An antibody Fv against tick salivary cystatin-L

The starting design was an antibody Fv that sat on salivary cystatin-L of Ixodes scapularis mainly through its three VH loops. Together with CDR-L3 they enclosed the target's N-terminal segment and reached across the neighbouring strands and loops. All structures and effects on binding described here are computed estimates, presumably sensible but never measured.

Target: TGVFGGYSERANHQANPEFLNLAHYATSTWSAQQPGKTHFDTVAEVVKVETQVVAGTNYRLTLKVAESTCELTSTYNKDTCLPKADAAHRTCTTVVFENLQGDKSVSPFECEAA

Starting design: VH: EVQLVQSGAEVKKPGESLKISCKGSGYRFANYFIGWVRQMPGKGLEWMGIIFPKFSDTRYSPSFQGQVTISADKSISTAYLQWSSLKASDTAMYYCARTMAATRKMVYIDYWGQGTLVTVSS VL: QSVLTQPPSVSGAPGQRVTISCTGSSSNIGGGANVHWYQQLPGTAPKLLIYGNNQRASGVPDRFSGSKSGTSASLAITGLQSEDEADYYCQSLDLSTELLVFGGGTKLTVL

Backbone model:
Amino acid sequence: TGVFGGYSERANHQANPEFLNLAHYATSTWSAQQPGKTHFDTVAEVVKVETQVVAGTNYRLTLKVAESTCELTSTYNKDTCLPKADAAHRTCTTVVFENLQGDKSVSPFECEAA
Amino acid sequence: EVQLVQSGAEVKKPGESLKISCKGSGYRFANYFIGWVRQMPGKGLEWMGIIFPKFSDTRYSPSFQGQVTISADKSISTAYLQWSSLKASDTAMYYCARTMAATRKMVYIDYWGQGTLVTVSS
Amino acid sequence: QSVLTQPPSVSGAPGQRVTISCTGSSSNIGGGANVHWYQQLPGTAPKLLIYGNNQRASGVPDRFSGSKSGTSASLAITGLQSEDEADYYCQSLDLSTELLVFGGGTKLTVL
Repeated sequence: TGVFGGYSERANHQANPEFLNLAHYATSTWSAQQPGKTHFDTVAEVVKVETQVVAGTNYRLTLKVAESTCELTSTYNKDTCLPKADAAHRTCTTVVFENLQGDKSVSPFECEAA
Repeated sequence: EVQLVQSGAEVKKPGESLKISCKGSGYRFANYFIGWVRQMPGKGLEWMGIIFPKFSDTRYSPSFQGQVTISADKSISTAYLQWSSLKASDTAMYYCARTMAATRKMVYIDYWGQGTLVTVSS
Repeated sequence: QSVLTQPPSVSGAPGQRVTISCTGSSSNIGGGANVHWYQQLPGTAPKLLIYGNNQRASGVPDRFSGSKSGTSASLAITGLQSEDEADYYCQSLDLSTELLVFGGGTKLTVL
């Protein structure tokens, strides 16, 4: 685990609400762009958070993701857009890059097969 | 304009505690590393350690591990260097340093504070 | 002792060229870590002079240049001026410990 440019796992990541907010941002943003989707995906669990600080911060997120109750025609809200009953959970990895100015970009999700 | 402004000079006795500060302005403080560098009188630059304020991640040079505490309060854009019990050998100039990790192999100091002179004598 | 080796002093006459060497090892410069240079004028804080081996910091005249080869790096100053009289430090990264490492400093005297 490195200080510069290497990924470091965030111990006790569940205690930091910013990581949960970031996970919801990434999941809602990416799922809204996917062909054939009618509902946002949401975060069922933040499994792991890793960070890499190189002229900005890469957040490598390992998430359990499920289809939410919120249609894409609505506004995503992490507190109300809950997993659908009986929705399959999938483990996915993504990277969110936050540049030095605070702007964020979301990489494609890589999910294990259902 | 990026600035790192350090607290003023200190004259202390051995055994006393001390906390000196470095306030960053003109940039998003929490997004940059802040390092600390010691320069003993007439001597060169020594890397002491570093903090990433957003996560409070610290890493100390082995010579300073357990000898000082590096911390930050990102809500007021300020980093700190702290001794619980000063020694005469702690007499030195201390610089804070905004540290840029442009790649894994390209890590440098782009802005320096003006320095805080700490004098420890009986 | 400093991790990177620099000569303790160098001197030159106005208008001349001087170089300052910085020698490391395979665990830093030789492993591909970049070299950076700082100028410390008498009584002042250091300031960034060269970063990324050969890139000048903002406001640094082009008579300052840097290079790196193998386990060593060099700072060159051409057209030497009296205001260049200062201490110069090289700095790199120990790739195994991720600690910044400095040279011992070189005092430049302009004769």

Numbering is sequential along each chain, and binder residues are marked VH or VL. Target F4 lay at the centre of the site, surrounded by VH F33, I50, A101 and V107 and VL L93, E98 and L100. In CDR-H2, VH K54 and D57 formed salt bridges with target E98 and R10, respectively, while CDR-H1 lay along target L100 and Q101. Each trial began from the best design so far, called the parent.

1. VH R28M/K54L/D57Q/A101I replaced the arginine that hydrogen-bonded to the backbone of target Q101, both salt-bridging residues, and the alanine against target F4 and A55. The set was predicted to be severely damaging and was dropped. The Fv could no longer be placed reliably. Losing two charge pairs is a plausible cause, although the replacements cannot be judged separately.

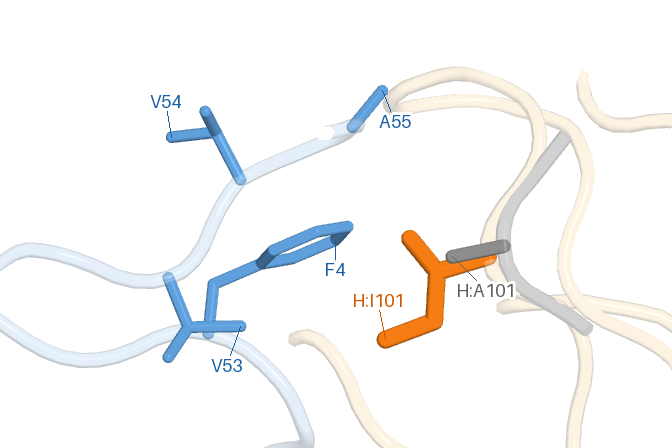
VH A101I near target F4, V53, V54 and A55, with the old binder superposed on the new pose, the old side chain gray, the new one orange and target residues blue. Each close-up shows one of several predicted models, with close polar atoms joined by dashes; the description keeps to bonds found in a majority of the models.

2. In VH N31S/K54Y/F55Y/A102L, the asparagine had bonded to the backbone of target L100, the lysine had paired with target E98, and the alanine had grazed target V54 and A55. VH F55 had covered target R10, F19, T51, T57 and Y59. Predicted binding was greatly reduced, and the parent stayed. No dependable pose emerged, so disruption of the CDR-H2 patch is only a suspicion.

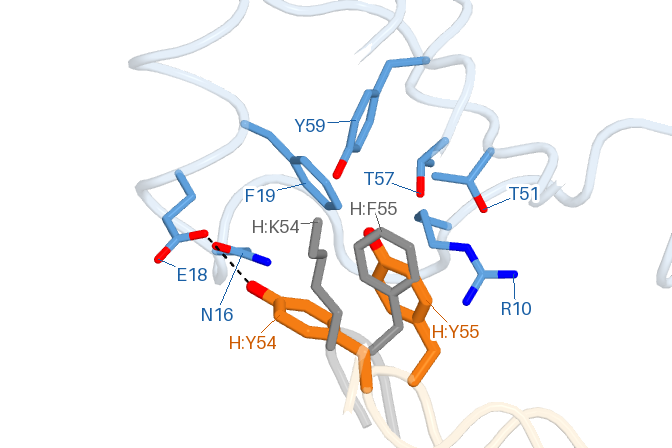
VH K54Y/F55Y with target R10, E18, F19, T51, T57 and Y59.

3. VH R104N/K105G removed two positive charges from CDR-H3, where the arginine rested on target G5 and the lysine had no lasting partner. The pair was predicted to diminish binding and was discarded. Neither new residue engaged the target consistently, VH R28 lost target Q101, and VH F55 lost target F19. Such distant losses suggest that the whole Fv shifted.

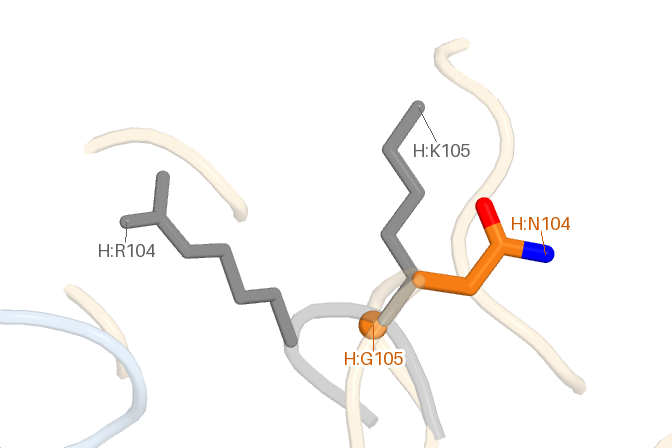
VH R104N/K105G, with the old binder superposed on the new pose and no target residue near enough to draw.

4. VH V107W enlarged a residue lining the pocket for target F4. This was predicted to be damaging, so valine stayed. Tryptophan still touched target F4 and VH R104 gained target G6, but VH F55 came away from target R10, T51 and T57. The indole probably fitted only at the expense of CDR-H2 packing.

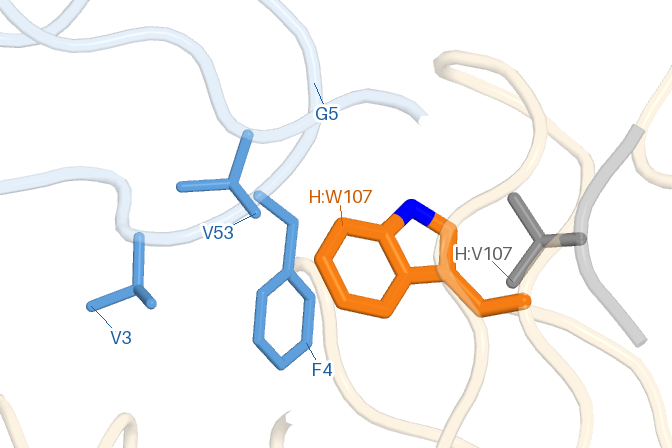
VH V107W beside target V3, F4, G5 and V53.

5. VH R28Y exchanged the arginine that lay against target Q101 and bonded to its backbone. The replacement was predicted to boost binding and entered the parent. Tyrosine gave up the hydrogen bond but covered both target Q101 and G102. A flat ring may suit the exposed backbone around a glycine, at least with CDR-H1 as it then stood.

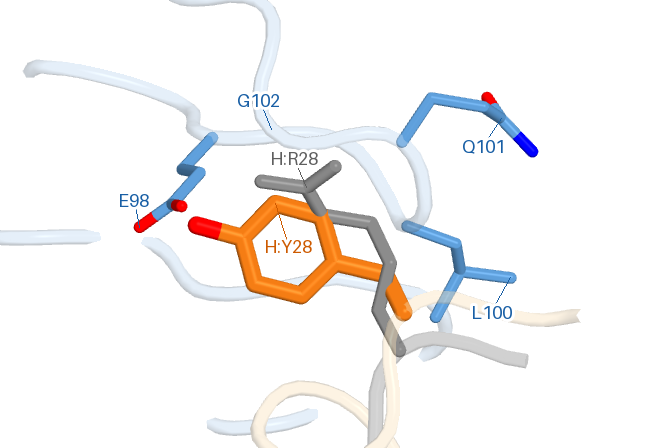
VH R28Y with target E98, L100, Q101 and G102.

6. VH N31I/F55V/R59N was combined with VL E98S. In the parent, VH N31 bonded to the backbone of target N99 and L100, VH F55 covered the patch around target F19, VH R59 touched target V3, and VL E98 bonded to the backbone of target V3 and F4. Predicted binding fell sharply, and the set was rejected. The complex had no trustworthy arrangement. Shrinking VH F55 may have mattered, but several parts of the interface were disturbed at once.

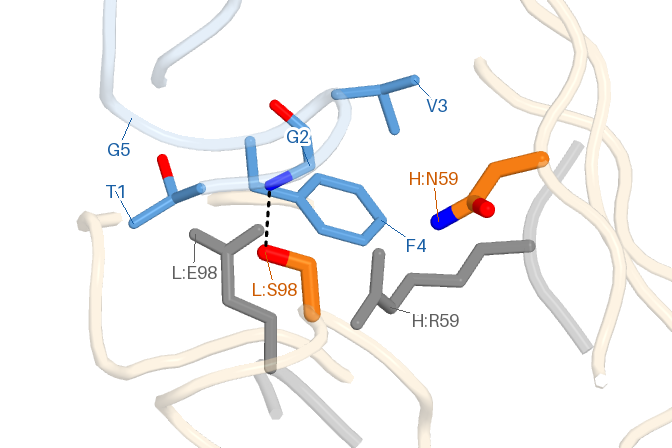
VL E98S and VH R59N beside target T1 through G5.

7. VH A101F put a ring where alanine touched target F4 and made a main-chain hydrogen bond with target A55. It was predicted to be tolerated, without a clear gain, and was not kept. Both interactions survived. New contacts, including a hydrogen bond from VH N31 to target E98, perhaps offset the packing lost by VH F33 and R59 on target V3 and by VH V107 on target F4.

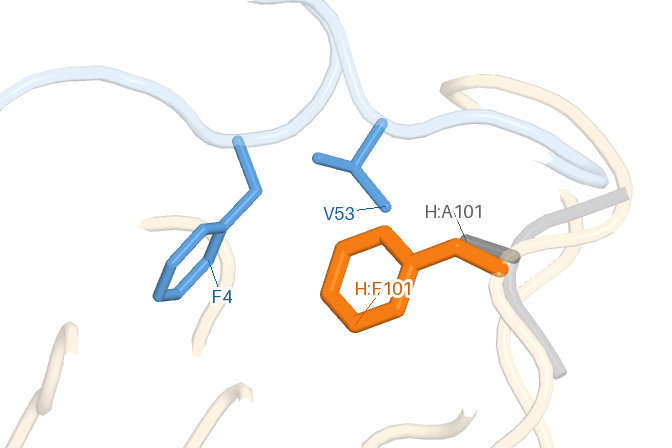
VH A101F with target F4 and V53.

8. VH N31L/Y32W/A101V/A102T changed two residues lying on target L100, the alanine against target F4, and its neighbour skimming target V54 and A55. Predicted binding improved, and all four were carried forward. Leucine traded the asparagine's hydrogen bonds for packing against target E98 and L100, while the other three kept their predecessors' partners. VH M100 gained target A55, and VH F55 lost target T57. Fuller hydrophobic cover of target L100 and F4 could explain the gain, but no single replacement can claim it.

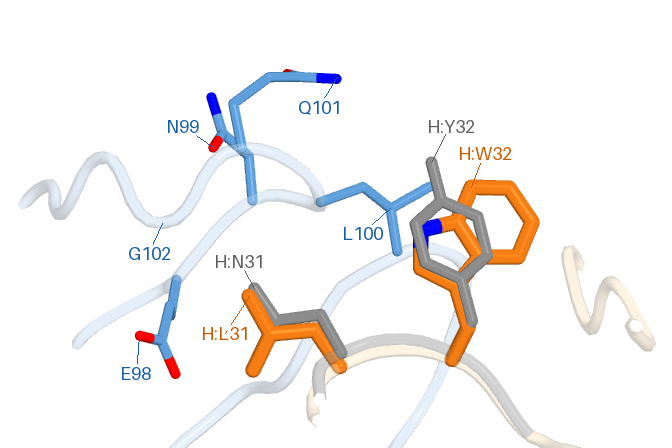
VH N31L/Y32W along target E98 through G102.

9. VH Y28R restored the original arginine in place of the tyrosine over target Q101 and G102. Predicted binding was essentially unchanged, and the parent kept tyrosine. Arginine recovered its bond to the backbone of target Q101 but did not cover G102. The earlier advantage of tyrosine thus seemed to depend on context, perhaps fading once the nearby residues were more hydrophobic.

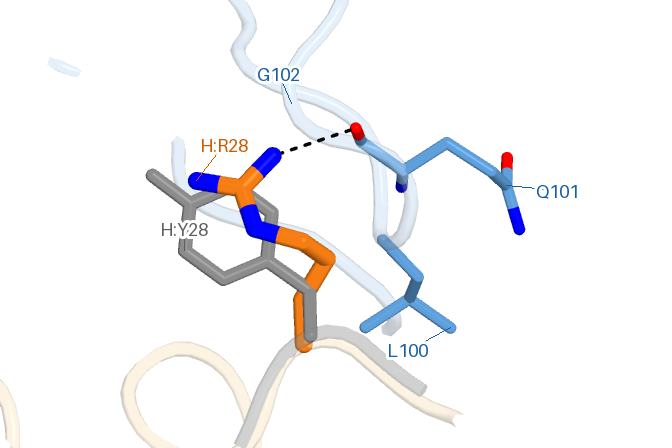
VH Y28R beside target L100, Q101 and G102.

10. VH F52I/R59H altered the CDR-H2 residues resting on target V53 and V3, respectively. The pair was predicted to be damaging and was set aside. Both new side chains kept those partners, yet contacts shifted elsewhere: VH F55 gained target V53 and T57, while CDR-H1 lost packing on target V3, E98 and G102. The smaller residues may have seated the Fv less well, though the contacts give no clear explanation.

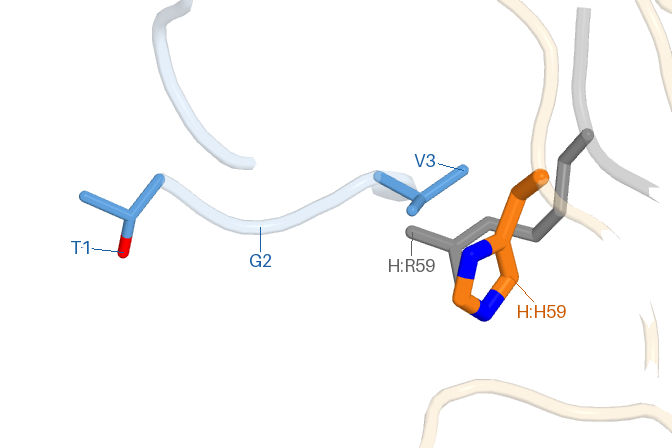
VH R59H with target T1, G2 and V3.

11. VH L31V/V101Y shortened the leucine on target E98 and L100 and enlarged the valine on target F4. This was predicted to diminish binding greatly, leaving the parent in place. Tyrosine reached target F4, G5, V53 and V54 and hydrogen-bonded to the G5 backbone. However, VH V31 missed target E98, and VH F33, M100 and R104 lost target V3, A55 and G5, respectively. Since phenylalanine had been tolerated at VH 101, bulk alone is an unlikely cause; the hydroxyl, the changed surroundings or the shorter VH 31 might be responsible.

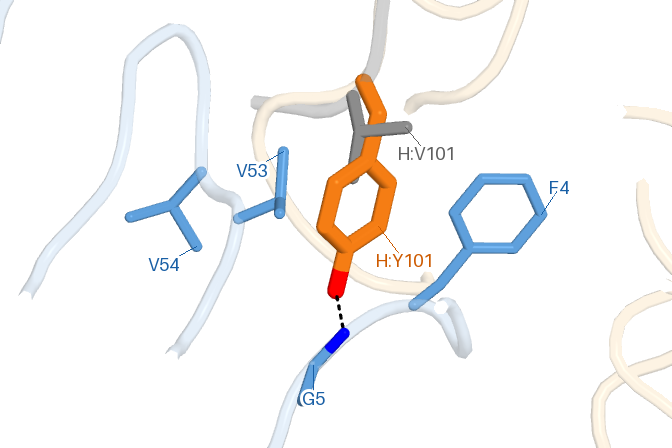
VH V101Y among target F4, G5, V53 and V54.

12. VH M100I replaced the methionine lying against target A55. Predicted binding was reduced, so methionine remained. Isoleucine made no persistent contact with the target, VH Y28 lost target G102, and VL E98 lost its bond to target V3. A shorter, beta-branched side chain presumably lacked the reach of flexible methionine.

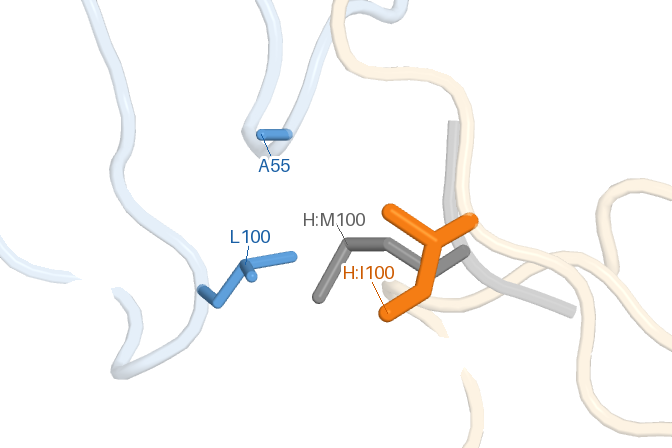
VH M100I near target A55 and L100.

13. VH R104H came with VL E98V. The arginine had rested on target G5, and the glutamate had touched target G2 and bonded to the backbone of target V3 and F4. The pair was predicted to be tolerated, with no real change, and was not adopted. Histidine only brushed target F4 and G5, while valine packed against target F4. The glutamate's hydrogen bonds therefore appeared dispensable, possibly because nonpolar packing compensated.

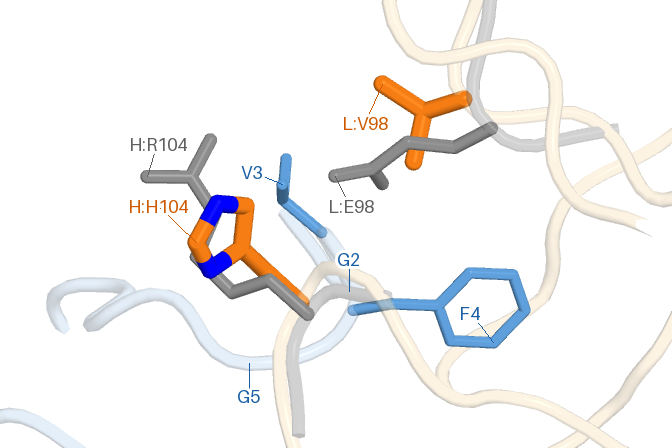
VL E98V and VH R104H with target G2, V3, F4 and G5.

14. VH F33L/T102P changed the ring against target V3, F4 and V53 and the threonine at the fringe of target V54 and A55. The pair was predicted to be advantageous and joined the parent. Leucine kept the ring's partners, and proline remained peripheral. VH D57 gained target V3, and VH R59 packed against target F4 and bonded to its backbone, while VL E98 loosened and VH F55 lost target T51. Leucine may have let the target's N-terminus settle toward CDR-H2, or proline may have stiffened CDR-H3; neither was tested alone.

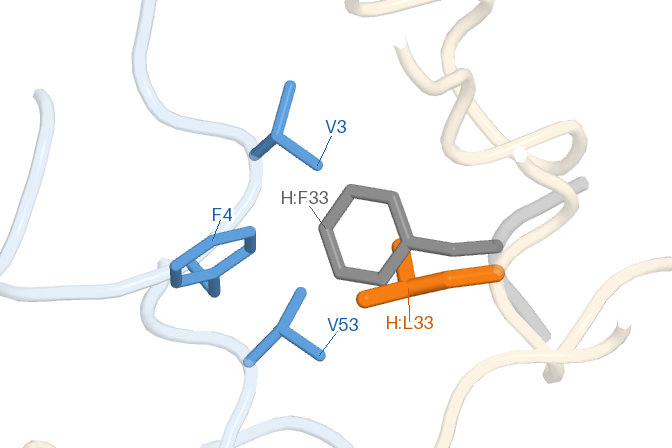
VH F33L against target V3, F4 and V53.

15. VH L31N and VL E98K replaced the leucine on target E98 and L100 and a glutamate that now only skimmed target F4, G5 and G6. Predicted binding was reduced, and the parent was retained. Asparagine bonded to the backbone of target N99 and still touched target L100, and lysine lay against target F4. However, VH I50 and R59 lost their packing on target F4, and VH K54 lost a salt bridge to target E18. Either poorer nonpolar cover at VH 31 or the charge reversal beside the pocket could account for this.

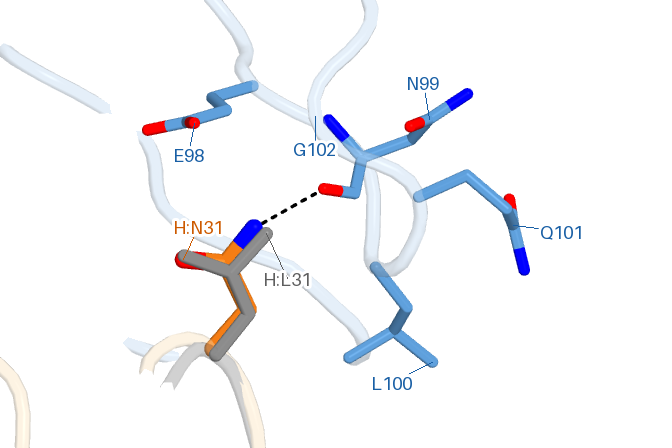
VH L31N along target E98 through G102.

The best design was that of trial 14, carrying VH R28Y/N31L/Y32W/F33L/A101V/A102P with VL unchanged. Its predicted binding was greatly improved over the start, and its interface was modelled with confidence.

Final design: VH: EVQLVQSGAEVKKPGESLKISCKGSGYYFALWLIGWVRQMPGKGLEWMGIIFPKFSDTRYSPSFQGQVTISADKSISTAYLQWSSLKASDTAMYYCARTMVPTRKMVYIDYWGQGTLVTVSS VL: QSVLTQPPSVSGAPGQRVTISCTGSSSNIGGGANVHWYQQLPGTAPKLLIYGNNQRASGVPDRFSGSKSGTSASLAITGLQSEDEADYYCQSLDLSTELLVFGGGTKLTVL

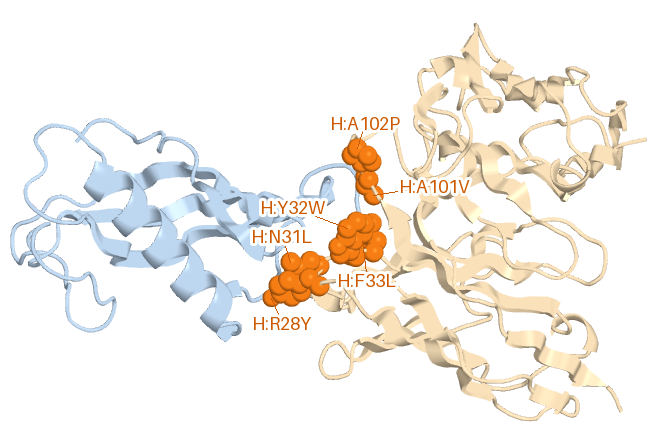
The whole final complex, with the target pale blue, the binder pale orange and side chains that differ from the start as orange spheres.

On this target, the predictions favored a hydrophobic pocket around target V3 and F4, built from VH L33, I50, V101 and V107 and VL L93 and L100, with VH R59 at its edge. Medium-sized aliphatic side chains served well there, whereas tryptophan at VH 107 was unfavorable and aromatics at VH 101 brought no gain. Target A55 was best met by the backbone of VH 101 and by methionine rather than isoleucine at VH 100. Around target L100, the favored designs carried leucine and tryptophan at VH 31 and 32, with either tyrosine or arginine at VH 28.

The predictions also favored keeping CDR-H2 intact, with aromatic VH F52 and F55 on target V53 and the F19 patch, positive VH K54 facing target E18 and E98, and negative VH D57 facing target R10. Every trial that altered this loop reduced predicted binding, although each changed several residues. The changes to avoid were those that stripped these charges and rings, or that won local contacts while unseating the rest of the interface.